The target is a DUF402 domain-containing protein from Anaerotignum, or possibly one domain of it. Its binding site is largely a hydrophobic stretch of β-strands, bordered by loops and helices.

Target sequence: MGCAASEGKIQPWHFLLFLNKKKELVYYYCDIIETAYLKAENAYIFTDLLADVIIHPDGAVEVVDLGELSDALEDGSITEREIKLALRNLDSLLQVIYSGGLPEMIHFMEEKV

Starting design, a 91-residue minibinder: RERRFRLDDGSAVDLERLRRFARRDDEFMVMALIFTPDGDPRLIQLENKLSPDGNRFTVRLTDEDGNVLYEAEFPDADDAVDEFVSLIFRV

Folding the sequences together gives this model.
């Protein structure tokens, strides 16, 4: 399987596929995250970094909730480190989207519908 | 911080968007692909199928071979979303 989330590399976002009753794409939803490894349980734990990207069926890319990042920094619920990470991970995701780097993962997921 | 407080406690924007999507009066499927630390793919699905008795929400976790590792049904969209989120934020 040639998914972008390879062994030994922690992916900086989750990818969700939203379908209607006809199995038609409503949108793809990308959640910007921080990944932590919980050694005692051999499990990943993910933290939402508040920024999200929506990819619409017509190809439009929408970055959402950037204002929420600013508000969270102001009220102290997110740190400067976390904001820097959110921006870096968002940049990484957008580069993959714009370069056409998601189709293989999308194909894999659609085969399991 | 293990999970974003807002997602963990149900206050995050992502959770509210997903809850709003799941409350639609129509059938749908949401699917996430997550990899375990060992590199194994996990598919997490949230689905609404209408039945004669109303909405039937199913949360399902499967491995790469199609084996169902976990499955639960809910009559309420919000409960199903909470379980779905719980699964996708810890693998």
């Amino acid at each position: 399987m040639g998914c972008a989330a390879s062994e030994g590399k922690i992916q900086p976002w989750h990818f969700l596929l939203f379908l209607n009753k006809k199995k038609e794409l409503v949108y793809y939803y990308c959640d910007i995250i921080e990944t932590a490894y919980l050694k005692a349980e051999n499990a990943y734990i993910f933290t939402d970094l508040l920024a999200d990207v929506i990819i619409h069926p017509d190809g439009a890319v929408e970055v959402v909730d950037l204002g929420e990042l600013s508000d969270a920094l102001e009220d102290g619920s997110i740190t400067e480190r976390e904001i820097k990470l959110a921006l870096r991970n968002l940049d990484s995701l957008l580069q993959v989207i714009y370069s056409g780097g998601l189709p293989e993962m999308i194909h894999f997921m659609e085969e399991k519908v | 911080r293990e999970r974003r407080f807002r997602l963990d406690d149900g206050s995050a924007v992502d959770l509210e968007r997903l809850r709003r999507f799941a409350r639609r009066d129509d059938e749908f499927m949401v699917m996430a692909l997550i990899f375990t630390p060992d590199g194994d793919p996990r598919l997490i699905q949230l689905e609404n199928k209408l039945s004669p008795d109303g909405n039937r929400f199913t949360v399902r976790l499967t491995d790469e071979d199609g084996n169902v590792l976990y499955e639960a049904e809910f009559p309420d969209a919000d409960d199903a979303v909470d379980e779905f989120v719980s699964l996708i934020f810890r693998v």

The binder's first strand pairs with the target strand carrying L17 and L19, while its first helix lies over target F18 and Y29. Each variant is built on the best design so far, the incumbent, and all mutations are in the binder. All structures and effects come from computational prediction, without experimental confirmation.

Once R to I at position 4 and M to L at position 31 are made, the binder is predicted to grip the target more loosely than the starting design, which remains the incumbent. Loop residue R4 forms a salt bridge with target E82 and a hydrogen bond to the S77 backbone, whereas isoleucine finds no steady partner. On the first strand, L31 keeps its backbone bond to target L17 but trades M109 and K112 for contact with L17 and L19. Either loss could matter.

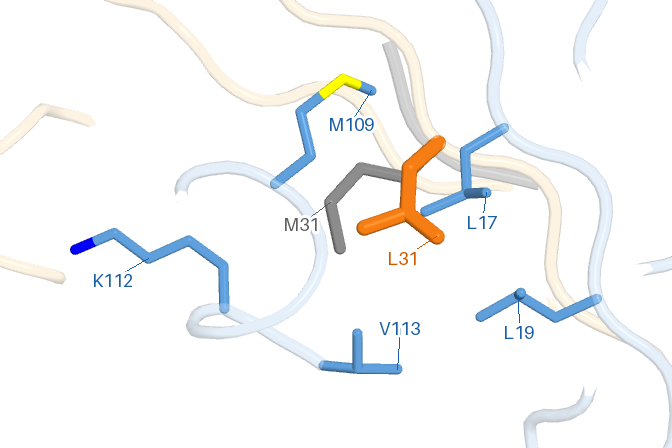
M to L at position 31 near target L17, L19, M109 and K112, with the old side chain gray, the new one orange and target residues blue. In every panel, a dashed line is a polar contact in that particular model; the text goes by what most predictions agree on, which may be fewer bonds.

V to P at position 13 with V to I at position 30 is predicted to enhance affinity, and this variant becomes the incumbent. In the first helix, P13 meets target E68, where valine has no steady contact. I30, like valine, rests against target L16 and F18, and its extra carbon may fill that hydrophobic patch better. The two contributions cannot be separated.

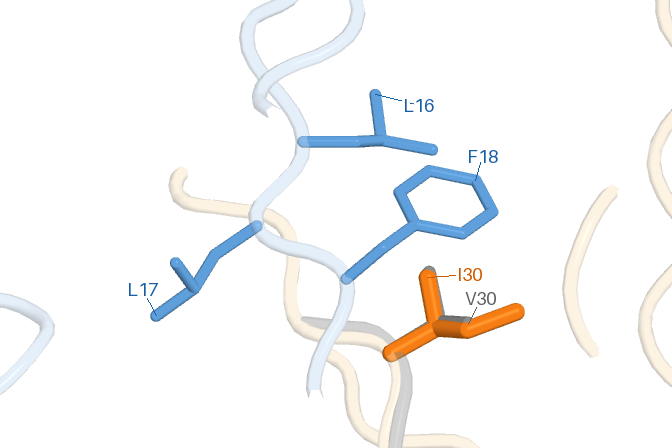
V to I at position 30, with target L16, L17 and F18.

The variant with D to V at position 14 and M to L at position 29 has a higher predicted affinity than the incumbent and replaces it. Helix residue D14 hydrogen-bonds to target Y29 but sits close to the like charges of D31, D48 and D52. Valine gives up that bond and lies against target Y29 and D31, plausibly relieving repulsion. L29 preserves the backbone bond to target L19 and shifts its side-chain contact from V113 to L19, which may also help.

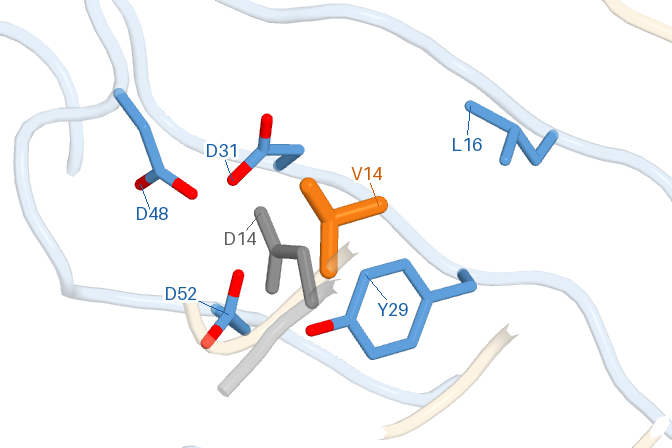
D to V at position 14, with target Y29, D31, D48 and D52.

With R to I at position 4 and I to M at position 88, the modelled grip is about as tight as the incumbent's, so neither is kept. In this incumbent, R4 has already left target E82 and only grazes I45 and T47, leaving little to lose. In the second helix, M88 exchanges a backbone hydrogen bond to target H14 for contact with L16, but binder A32 loses its own contact with that leucine.

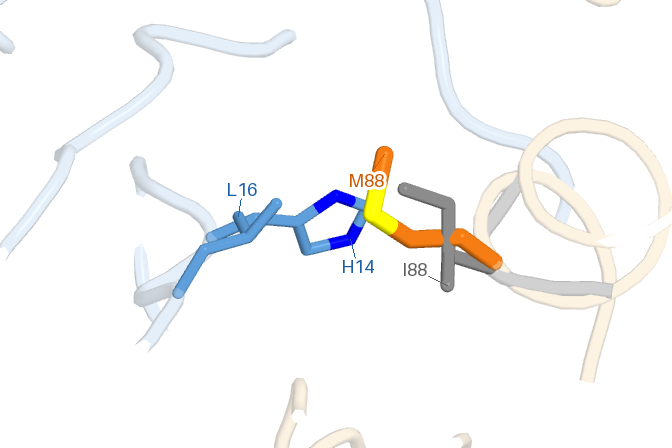
I to M at position 88, with target H14 and L16.

R to V at position 4 with F to H at position 89 is predicted to preserve affinity, and the incumbent stays. V4 settles against target T47. H89 loses phenylalanine's backbone bond to target F46, yet still touches that residue and adds I45, while binder L7 gains a backbone bond to F46. These exchanges may roughly cancel.

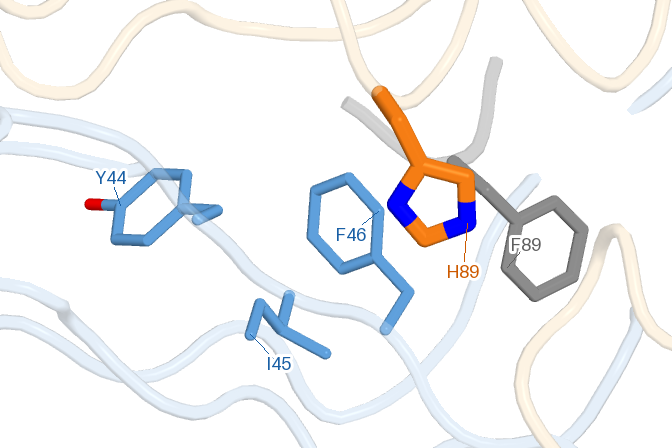
F to H at position 89, with target Y44, I45 and F46, and the old binder superposed on the new pose.

For L to P at position 33 with I to T at position 34, computed affinity is lower than the incumbent's, and both are discarded. L33 lies against target helix residues F108 and M109, of which proline retains only M109. Proline also lacks the amide hydrogen used in strand pairing. The smaller, polar T34 only brushes target F46, whereas isoleucine engages H14 and F46. Thinner hydrophobic packing or a distorted strand could explain the decline.

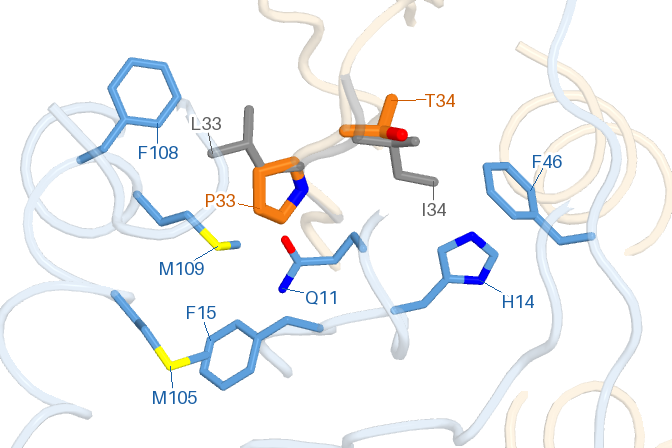
L to P at position 33 and I to T at position 34, with target H14, F46, F108 and M109.

Once P to D at position 41 and Q to E at position 45 are made, the binder is expected to hold the target more loosely, so the incumbent stands. Neither second-strand position has a firm target contact before or after, and their contacts do not explain the result. Nearby, however, binder P37 loses target Y37, N42 and A43, suggesting an indirect disturbance of its loop.

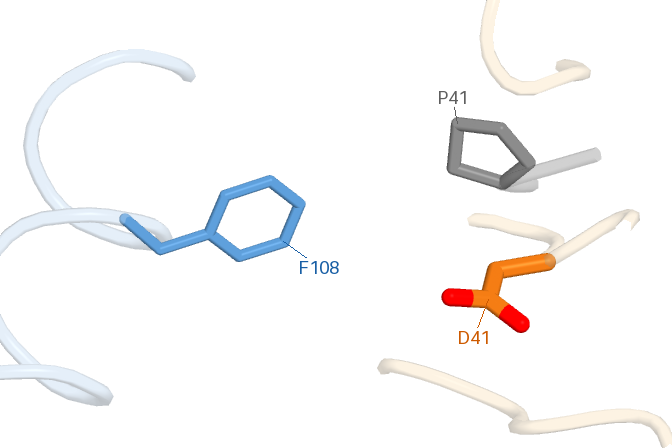
P to D at position 41, with target F108.

R to T at position 17 with I to Y at position 30 is predicted to reduce affinity greatly, and is rejected. The variant cannot be placed on the target with confidence, so its contacts are unknown. In the incumbent, helix residue R17 hydrogen-bonds to target Y27 and stretches along Y29 and I54, a span threonine is probably too short to cover. Tyrosine may also be too bulky for the space I30 occupies beside target F18.

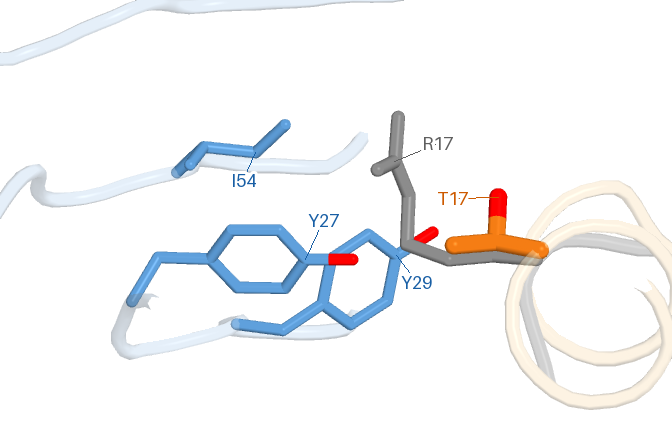
R to T at position 17, with target Y27, Y29 and I54, and the variant superposed on the incumbent's pose.

The variant with R to S at position 4 and I to E at position 88 has about the same predicted affinity as the incumbent and is not adopted. Serine has no steady contact where arginine has only marginal ones. E88 hydrogen-bonds to and rests against target H14, but brings a negative charge near target D31, which may offset any benefit.

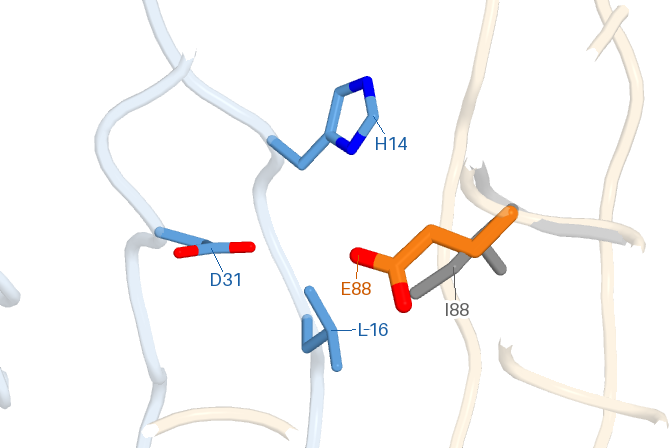
I to E at position 88, with target H14, L16 and D31.

With F to L at position 28 and F to Y at position 89, the modelled grip is far looser, and the incumbent is retained. Position 28 is marginal to the interface in both designs. Y89 loses the backbone bond to target F46 and trades D48 for H14, while binder I34 loses target F46 and binder P37 loses target Y37 and N42. The histidine variant tolerates losing that bond, so the wider rearrangement, or an effect of L28 on the binder's fold, is a likelier cause.

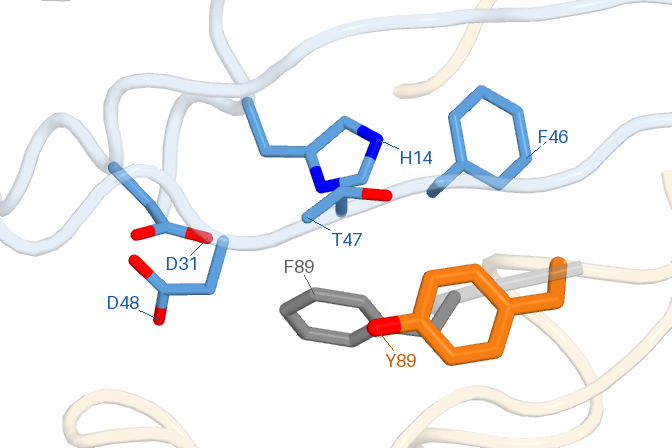
F to Y at position 89, with target H14, F46 and D48.

R to I at position 4 with I to T at position 34 is predicted to leave affinity about unchanged, and neither is carried forward. T34 again makes only glancing contacts, but I4 gains a backbone bond to target D48, and binder R6 forms a salt bridge with target E82. This hints that proline is the costlier mutation in the earlier pairing at positions 33 and 34, although the new contacts could be masking a penalty from threonine.

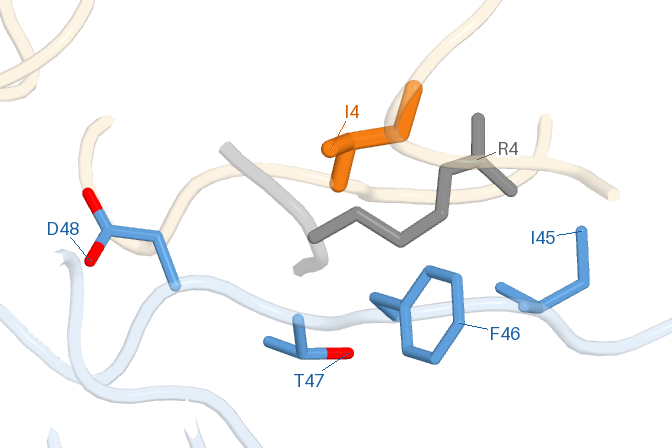
R to I at position 4, with target I45, F46, T47 and D48.

For R to Q at position 4 with E to D at position 64, computed affinity roughly matches that of the incumbent, which stays. Q4 lies against target I45, and loop residue D64 forms a salt bridge with target K112, which glutamate only skims. The lack of gain may reflect how little exposed ion pairs tend to contribute in water.

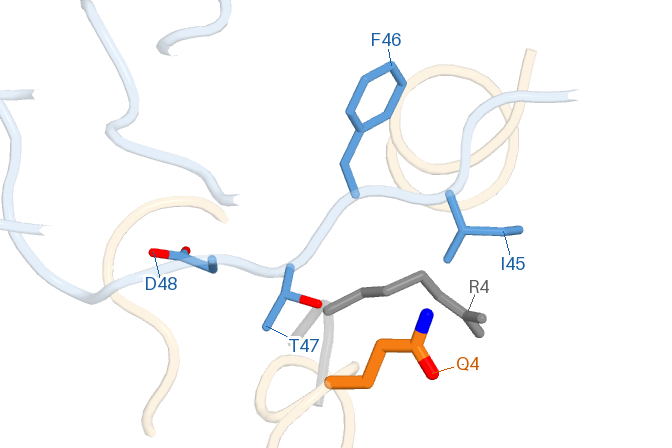
R to Q at position 4, with target I45, F46, T47 and D48.

Once F to L at position 21 and P to L at position 37 are made, the binder is predicted to grip far more loosely, and both are dropped. The model finds no reliable binding arrangement. In the incumbent, helix residue F21 covers target F18 and V26, and loop residue P37 nestles among target Y37, N42, A43 and Y44. Leucine offers neither the aromatic face nor the backbone rigidity it replaces, so either mutation could be responsible.

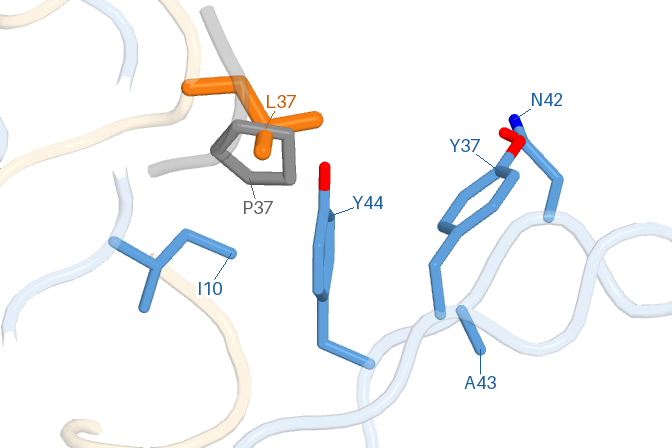
P to L at position 37, with target Y37, N42, A43 and Y44.

P to V at position 37 with P to K at position 41 is predicted to reduce affinity sharply, leaving the incumbent in place. The binder shifts on the target: V37 abandons proline's niche and just reaches target K9, K41 grazes target E104, and binder D38 loses its hydrogen bond to target N42. Both replacements of P37 accompany large losses, suggesting that it anchors the loop, though neither is tested alone.

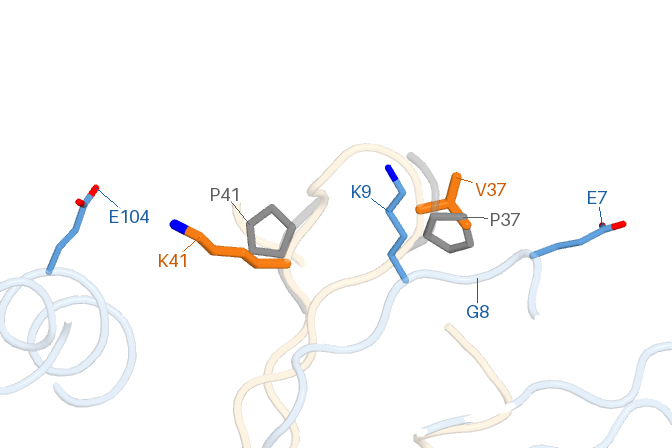
P to V at position 37 and P to K at position 41, with target K9 and E104, and the old binder superposed on the new pose.

The variant with P to S at position 13 and A to V at position 32 has a predicted affinity close to the incumbent's and is not kept. Serine replaces proline's contact, now with target L50, by a hydrogen bond to target D52. V32 touches target L16 just as alanine does. Both positions appear to accept more than one small side chain.

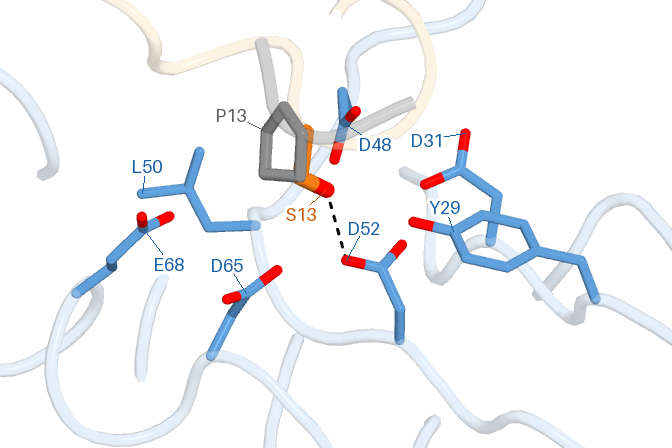
P to S at position 13, with target L50 and D52.

With F to L at position 5 and L to F at position 18, the modelled grip is about as tight as before, and the incumbent holds. Position 5 gives up only a faint contact with target D48. In the first helix, the new phenylalanine keeps target F18 and adds L16 and Y29, but binder V14 loses target Y29 and binder F21 loses target V26. The larger ring seems to redistribute packing without improving it.

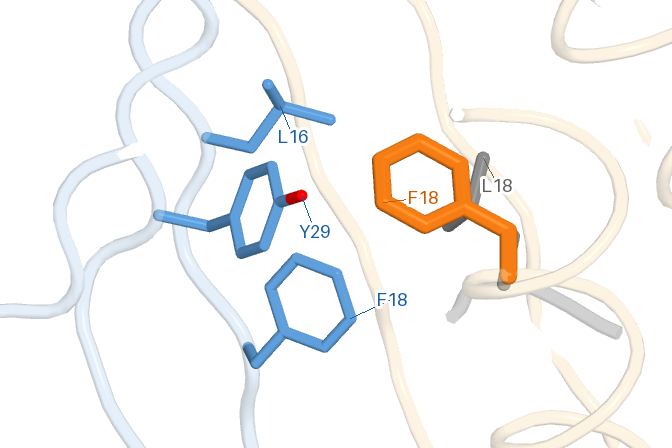
L to F at position 18, with target L16, F18 and Y29.

The best design overall carries V to P at position 13, D to V at position 14, M to L at position 29 and V to I at position 30. Its modelled interface is confident, and its predicted affinity is far higher than the starting design's.

Final sequence: RERRFRLDDGSAPVLERLRRFARRDDEFLIMALIFTPDGDPRLIQLENKLSPDGNRFTVRLTDEDGNVLYEAEFPDADDAVDEFVSLIFRV

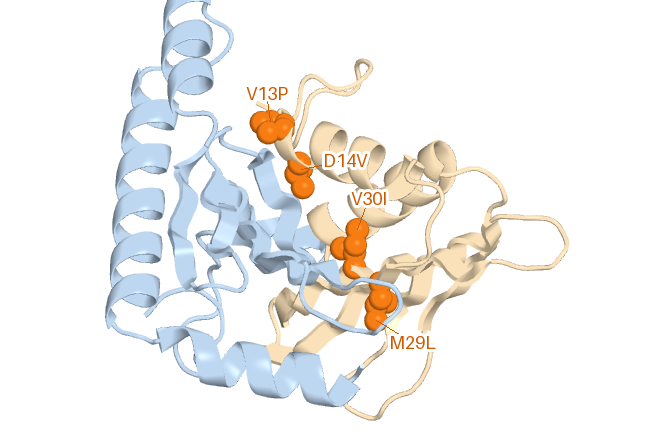
The final complex, with the target pale blue, the binder pale orange and side chains that differ from the start as orange spheres.

The predictions favor a binder strand that pairs with target L17 and L19 and carries hydrophobic side chains: L29 against target L19, I30 against F18, and M31 and L33 against the helix bearing M109. On the first helix, they favor an uncharged residue at position 14 beside the target's aspartates, a long arginine at 17 across target Y27 and Y29, and an aromatic ring at 21 over target F18. They also favor keeping proline at 37 beside target Y37 and Y44, and a ring such as phenylalanine at 89 against target F46. Positions 4, 13, 18, 32, 64 and 88 look more permissive in the final design.

The predictions disfavor an acid at position 14, proline at 33, tyrosine at 30 or 89, shorter side chains at 17 or 21, leucine at 28, and replacement of P37 or P41. Because every variant combines two mutations, these position-by-position preferences remain inferences.